The target is an ABM domain-containing protein from Lewinellaceae.

Target sequence: MLTVFSEHYLTPDGRLYFPTWTAELHRSLAKFDGFSKLEAVEDLERPERQLLWITFHDMESMLRWSSSCDHRRVMGLMEWKQLRKPYTQLLVPTVHSSRAPAQ

Starting nanobody, numbered sequentially along the chain: QVQLVESGGGSVQAGGSLRLSCAASGSLSDFFLAAWFRQAPGKGREGVAVITDNGRSYDAVKGRFTISQDNAKNTLYLQMNSLKPEDTAMYYCAALDLGGVSGGRIKYDGKVYWGQGTQVTVSS

The two are predicted to dock like this:
């Protein structure tokens, strides 16, 4: 599993639009094999920070989404709604399971 | 816009190593991702390693491949170790264009710039 973490710092208009945008993001992601989960989370101390966790089965699925025209279209919907470049990280789980260790 | 040119491919025995290079005509650090993809004959193109604009990296081949970036030379590298016959493929360098922040706006245009590829052949 591979997770893309994104931190967005939005204009007031962007924060109002964010729920609509995350719904569209989810519809677009749902068409891609290897998409697993989208979570929009709020920082309880700084709710202006809009955080996304997008989980894919593997790096190849993430790259297929990230290089797609669907990704380009959906990200373009946030034009003029961001105060700065989003901070993005790629995250992989560290596995300590006794039954199904990560490969 | 950026142009990407791969080099360093060739033939090698199984268990050997190769280092691929990707020279860029522009700054690679301006892209959200720089990545290596590969395509074996009759197969789809697949991602094998990625590095983000903050230097974080990931590979799909169980730690055998290491992606790195030299910003002073505008060059992306792929160090390939413990090569196996199934690693035989055309290898492509790629960069995603994030666009820039201009006047408080950000574009994610998702555009991918591709190199022409370099062949890697691993024999038993």
């Amino acid at each position: 599993m591979l997770t893309v973490f994104s931190e967005h710092y939005l204009t007031p208009d962007g924060r109002l639009y964010f729920p609509t945008w995350t719904a569209e993001l989810h519809r677009s992601l749902a068409k891609f094999d290897g998409f697993s989960k989208l979570e929009a989370v709020e920082d309880l101390e700084r709710p202006e920070r809009q955080l996304l966790w997008i989980t894919f089965h593997d790096m190849e699925s993430m790259l297929r989404w990230s290089s797609s025209c669907d990704h380009r279209r959906v990200m373009g919907l946030m034009e003029w709604k961001q105060l700065r470049k989003p901070y993005t990280q790629l995250l992989v789980p560290t596995v300590h399971s006794s039954r199904a260790p990560a490969q | 816009q950026v142009q990407l040119v791969e080099s360093g491919g060739g033939s090698v025995q199984a268990g050997g190593s190769l280092r691929l290079s990707c020279a860029a005509s522009g700054s690679l650090s301006d892209f959200f991702l720089a990545a290596w993809f590969r395509q074996a004959p009759g197969k789809g193109r697949e991602g094998v390693a990625v590095i983000t604009d903050n230097g974080r990296s990931y590979d799909a081949v169980k730690g055998r491949f290491t992606i790195s970036q030299d910003n002073a030379k505008n060059t992306l590298y792929l160090q390939m170790n413990s090569l196996k016959p199934e690693d035989t493929a055309m290898y492509y360098c790629a960069a995603l264009d994030l666009g820039g922040v201009s006047g408080g706006r950000i574009k994610y245009d998702g555009k991918v710039y591709w190199g022409q590829g370099t062949q890697v052949t691993v024999s038993s």

All structures and outcomes below are computed predictions, not measurements.

## Design 1: L96N, G104T, D109Q

In the binder's CDR3, Leu96 rests on target Ser66 and Ser67, Gly104 has no stable partner, and Asp109 makes a backbone hydrogen bond to target Arg72. The variant is predicted to bind worse than the starting template and is dropped. No reliable pose emerges, so the cost of losing a hydrophobic side chain or a charge can only be guessed.

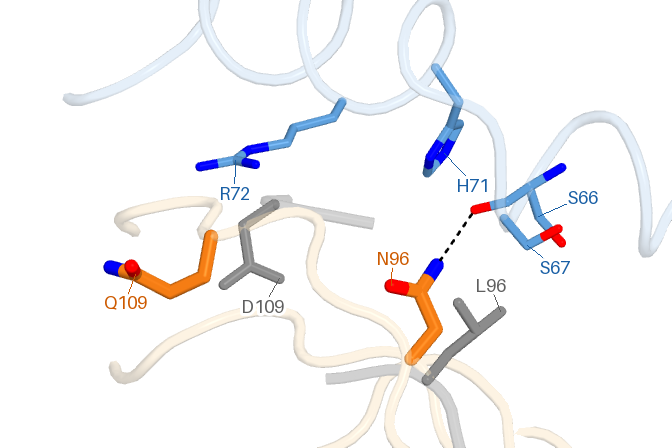
L96N and D109Q near target Ser66, Ser67, His71 and Arg72, with old side chains gray, new ones orange and target residues blue. Dashes in these pictures mark polar contacts in a single prediction; a bond that most other predictions lack is treated as absent in the text.

## Design 2: L33M, R56S, Y108N

Binder Leu33 (CDR1) touches target Met62, Arg56 (CDR2) grazes Gln89 and Leu90, and Tyr108 (CDR3) lies against Met75 and Pro86. With these edits, predicted binding comes out stronger, and all three enter the template. Met33 keeps Met62 and Asn108 keeps Met75, while Ser56 hydrogen-bonds to the backbone of target Leu90 and binder Asn54 to target Tyr87. Short polar side chains may suit this target strand, though no edit is isolated.

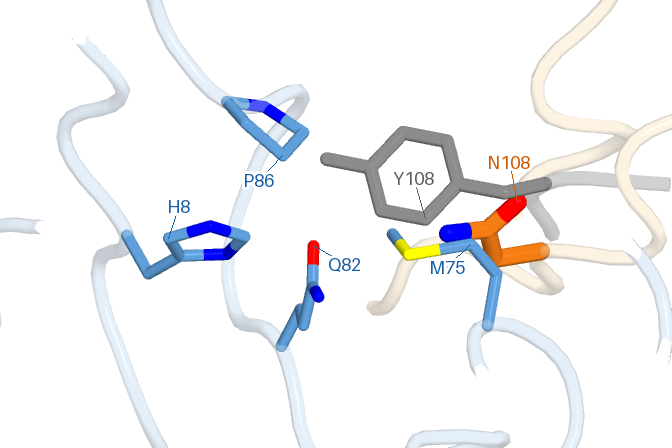
Y108N beside target His8, Met75, Gln82 and Pro86.

## Design 3: V50Y, S102I, R105W

Binder Val50 (CDR2) sits on the target's helical Met59, Met62 and Leu63. In CDR3, Ser102 and Arg105 both touch target Trp80, and Arg105 also reaches Thr11. Set against the template, this variant is a far weaker predicted binder. Its pose is uncertain, but tyrosine may overcrowd the helix contact.

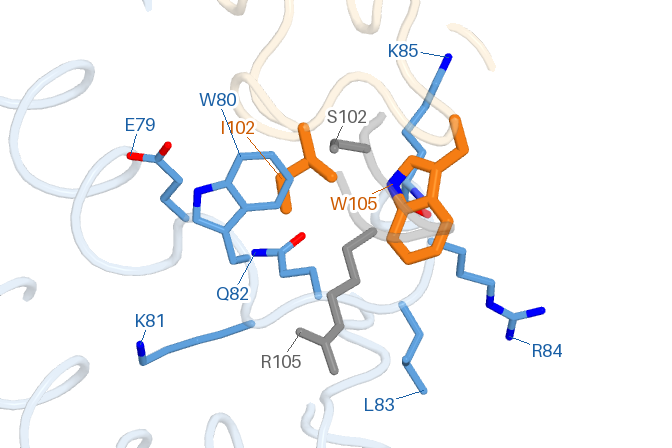
R105W and S102I laid onto the earlier pose, beside target Glu79 through Lys85.

## Design 4: Y58N, R105K, N108D

Binder Tyr58 (CDR2) covers target Leu2, Met59 and Val92, Arg105 meets Thr11 and Trp80, and Asn108 meets Met75. The predicted effect is an impairment, and the template stands. In a shifted pose, Asn58 retains only Val92, Lys105 lies against Glu79 and Trp80, and Asp108 loses steady contact. A carboxylate may be a poor neighbour for the nonpolar Met75.

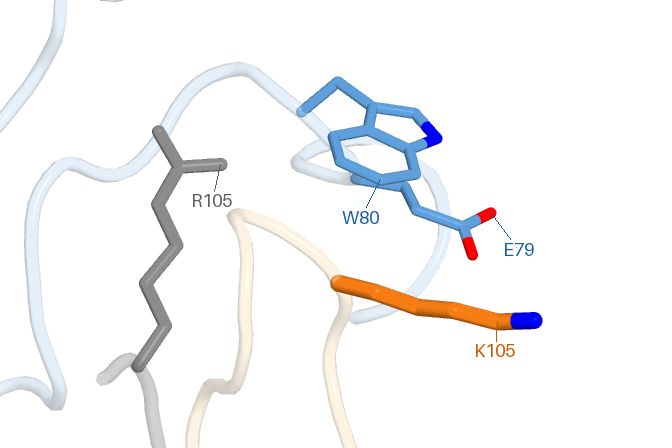
R105K near target Glu79 and Trp80, with the old binder laid onto the new pose.

## Design 5: D59Y, G104W, I106L

Binder Asp59 (CDR2) brushes target Met59, and Gly104 brushes Gln82 and Leu83. Binder Ile106 pairs its backbone with target Gln82 and rests on Arg84 and Lys85. The variant is expected to bind worse and is set aside. The pose moves, neither aromatic finds a firm partner, and Leu106 merely grazes Glu79. Losing the backbone hydrogen bond plausibly loosens CDR3 from this target loop.

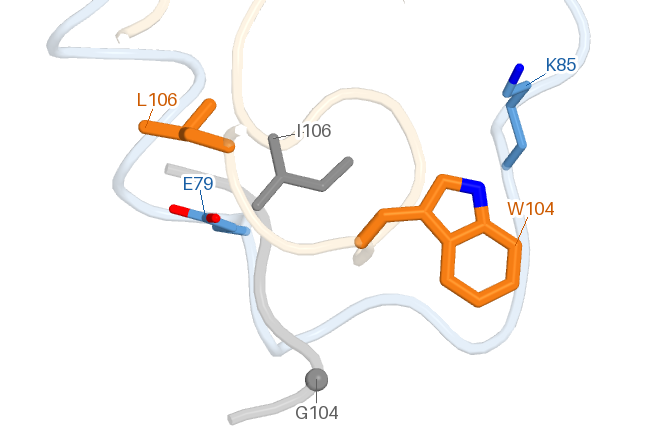
I106L and G104W near target Glu79 and Lys85, with the old binder laid onto the new pose.

## Design 6: Y58N, R105K, V112A

Binder Tyr58 again starts on target Leu2, Met59 and Val92, and Arg105 on Thr11 and Trp80, while Val112 (CDR3) touches Ser67. Modelled binding comes out stronger, and this design becomes the template. The binder shifts: Asn58 keeps Val92, Lys105 touches Trp80 and forms a salt bridge with Glu79, and Ala112 meets Leu63. Design 4 shares the first two edits, so the difference lies in V112A, in keeping Asn108, or in both. Alanine may let the binder settle closer to the helix.

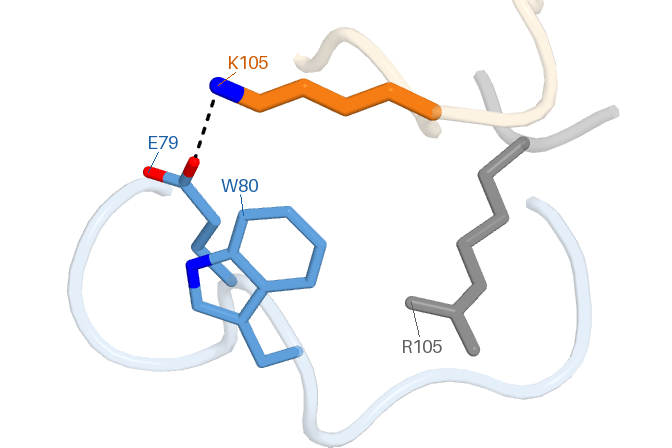
R105K beside target Glu79 and Trp80, with the old binder laid onto the new pose.

## Design 7: A34V

Binder Ala34, in CDR1, has no lasting contact with the target. The A34V variant is a stronger predicted binder than the template and replaces it. Val34 makes no steady contact either, so the interface does not explain the gain. It might brace its neighbours Met33 and Ala35 from within the nanobody.

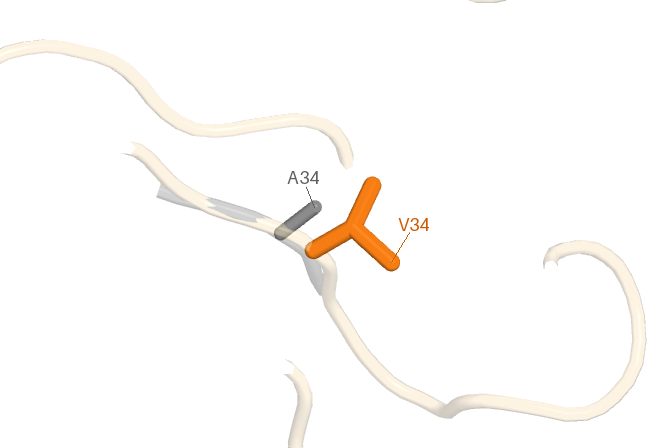
A34V, with no target residue close enough to be drawn.

## Design 8: V101D, G103M, G110A

In CDR3, binder Val101 and Gly103 lack stable partners, while Gly110 skims target Ser66, Ser67, His71 and Arg72. The prediction is a large impairment, leaving the template unchanged. Asp101 only grazes target Lys85, Met103 finds no partner, Ala110 brushes Ser66 and His71, and binder Asp109 loses Arg72. The loop may need glycine's flexibility or small size to lie along the helix.

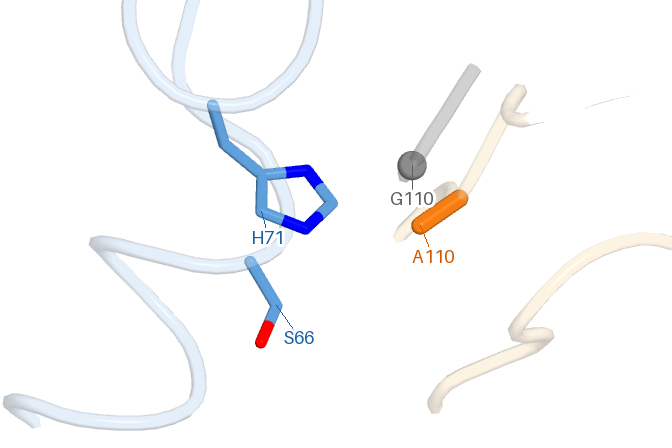
G110A beside target Ser66 and His71.

## Design 9: L96Y, G99L, G110A

Binder Leu96 now rests on target Leu63 and Ser66, Gly99 lightly touches Lys85, and Gly110 skims the helical surface from Ser66 to Arg72. This variant is predicted to bind far worse and is discarded. No dependable pose is found. All three edits add bulk to CDR3, and the recurrence of G110A casts suspicion on it without isolating it.

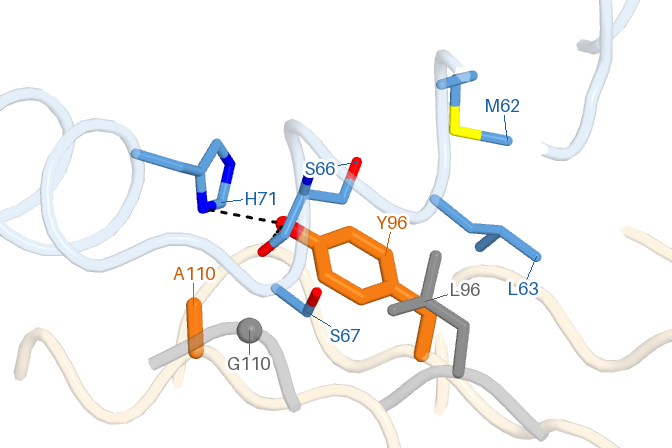
L96Y and G110A near target Met62, Leu63, Ser66, Ser67 and His71.

## Design 10: N54Y, A94Y, G104N

Binder Asn54 (CDR2) just reaches target Tyr87, Ala94 (CDR3) just reaches Leu63, and Gly104 has no steady partner. Computed binding comes out weaker than for the template, which is retained. Tyr54 lies on Tyr87 and Gln89, Tyr94 meets Ser67, and Asn104 grazes Gln82 and Leu83. However, the pose shifts, pulling binder Phe32 off Leu90, and Met33 and Phe37 off Met59. The new contacts apparently fail to repay these hydrophobic losses.

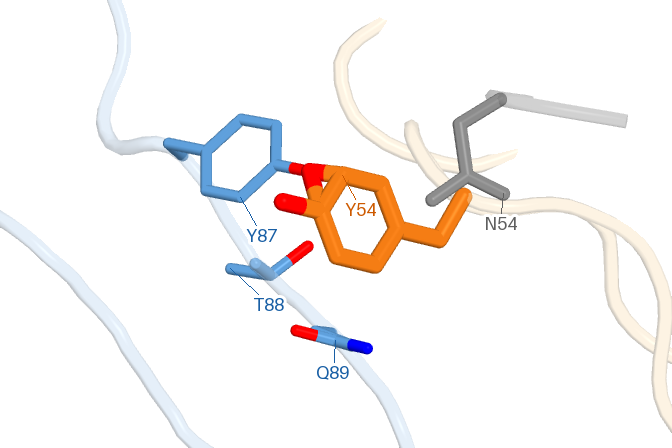
N54Y beside target Tyr87, Thr88 and Gln89.

## Design 11: T52L, D53Y, V101Y

Binder Thr52 (CDR2) sits against target Leu90, whereas Asp53 and Val101 make no consistent contact. Relative to the template, the variant is a much weaker predicted binder and is not kept. Leu52 retains Leu90, Tyr53 hydrogen-bonds to the backbone of Thr88, and Tyr101 bonds to the backbone of Met75 while touching Met78, Glu79, Gln82 and Pro86. These added contacts leave the decline unexplained.

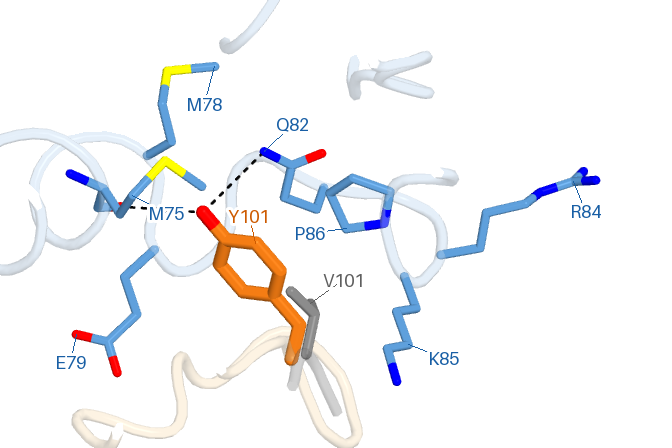
V101Y among target Met75, Met78, Glu79, Gln82 and Pro86.

## Design 12: D53N, L96Y, L98I

Binder Asp53 has no stable partner, Leu96 lies on target Leu63 and Ser66, and Leu98 (CDR3) brushes Ser66. A large impairment is predicted, so the template stays. Asn53 hydrogen-bonds to the backbone of target Pro86 and Thr88, Ile98 meets Lys85, and Tyr96 exchanges Leu63 for Ser67. Losing the leucine pairing may matter, since both designs carrying L96Y fare much worse.

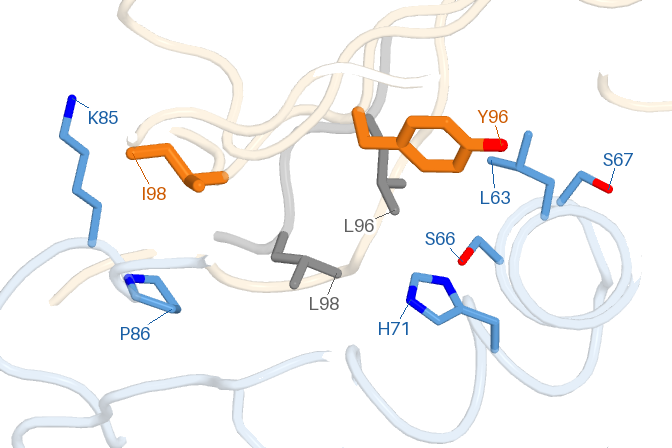
L96Y and L98I near target Leu63, Ser66, Ser67 and Lys85, with the old binder laid onto the new pose.

## Design 13: G103L, G104A, D109L

Binder Gly103 and Gly104 make no steady contact, and Asp109 lies against target Arg72. The variant is modelled as binding worse and is dropped. Leu103 grazes Gln82 and Leu83, Ala104 grazes Trp80, and Leu109 leaves Arg72 for Met75. Removing a negative charge beside the arginine is a plausible cost, as is stiffening the glycine pair.

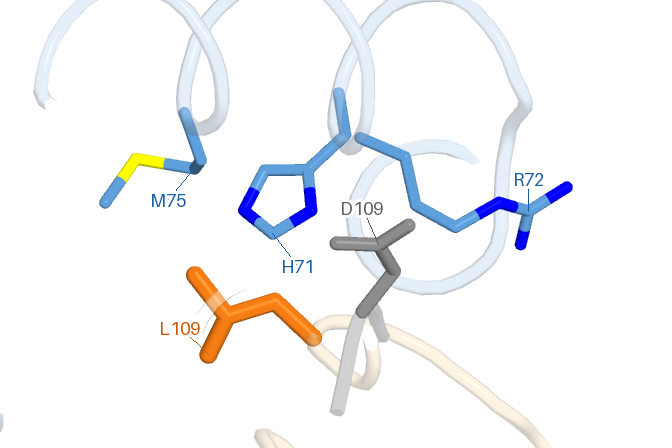
D109L near target His71, Arg72 and Met75.

## Design 14: K105G

Binder Lys105 lies against the target loop at Glu79 and Trp80. With K105G, expected binding comes out weaker, and the template keeps its lysine. Gly105 loses Glu79 and only brushes Trp80. This single edit suggests that lysine is useful here, probably because its hydrocarbon stem covers the tryptophan while its charge complements the glutamate.

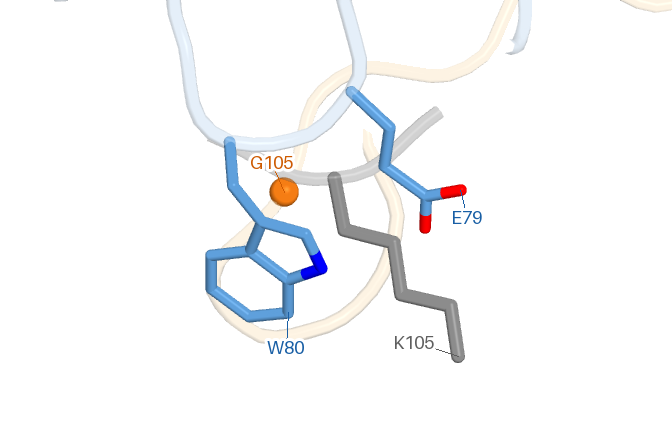
K105G beside target Glu79 and Trp80.

## Design 15: F32L

Binder Phe32, in CDR1, rests on the target strand at Thr88 and Leu90. The F32L variant is a far weaker predicted binder than the template and is rejected. Leu32 only skims Lys85 and Pro86, and as the pose shifts, binder Met33 loses Met59 and Asp109 loses Arg72. The broad, flat ring seems to anchor the binder in a way that hydrophobicity alone cannot.

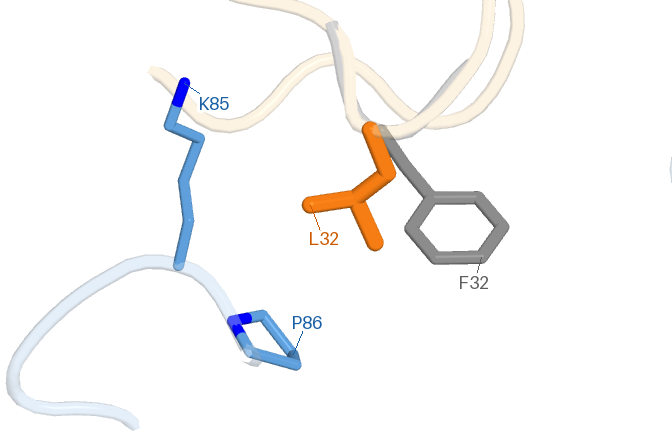
F32L near target Lys85 and Pro86, with the old binder laid onto the new pose.

## Design 16: V50M, L98V, G110I

Binder Val50 touches target Met59, Leu98 brushes Ser66, and Gly110 skims Ser66, Ser67, His71 and Arg72. The predicted result is a large impairment, and the template is unchanged. Without a trustworthy pose the cause is unclear, although enlarging positions 50 and 110 has accompanied steep declines before.

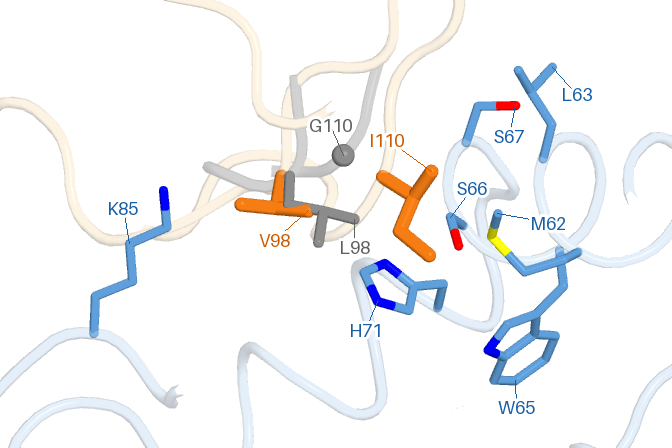
G110I and L98V laid onto the earlier pose, near target Met62, Leu63, Ser66, Ser67 and His71.

## What the predictions favor

The best overall is design 7, which carries L33M, A34V, R56S, Y58N, R105K, Y108N and V112A. It is predicted to bind far better than the starting nanobody, with a confidently modelled interface.

Final sequence: QVQLVESGGGSVQAGGSLRLSCAASGSLSDFFMVAWFRQAPGKGREGVAVITDNGSSNDAVKGRFTISQDNAKNTLYLQMNSLKPEDTAMYYCAALDLGGVSGGKIKNDGKAYWGQGTQVTVSS

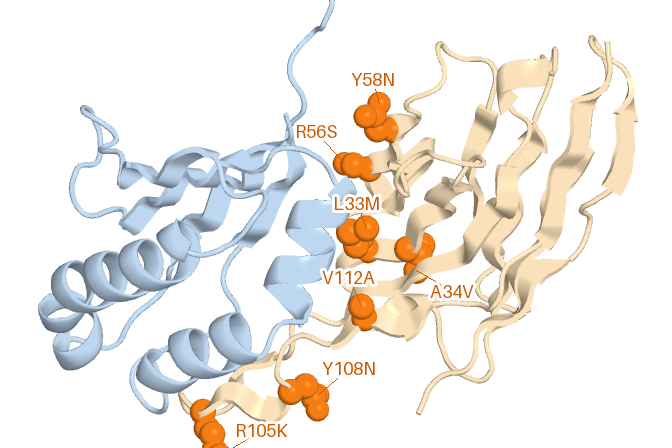
The final complex, with the target pale blue, the binder pale orange and side chains that differ from the start as orange spheres.

The predictions favor nonpolar cover for the target helix. Binder Met33, Ala35, Val50 and framework Phe37 gather on target Met59, while Phe37, Leu96, Ala112 and framework Trp114 surround Leu63. On the target strand they favor an aromatic ring at binder position 32, over Thr88 and Leu90, with Thr52 alongside. In CDR3 they favor a long, positive side chain at 105 against target Glu79 and Trp80, with Ile106 on Gln82 and Asp109 near Arg72. Single edits support Phe32, Lys105 and, without direct contact, Val34; the other preferences rest on contacts and combined edits.

The predictions disfavor enlarging binder Val50, exchanging Leu96 for asparagine or tyrosine, and replacing the CDR3 glycines, particularly Gly104 and Gly110, although each of these edits comes with others. Extra contacts from bulky side chains are no guarantee of better predicted binding, and are best avoided where they displace the binder from target Met59, Leu63 and Leu90.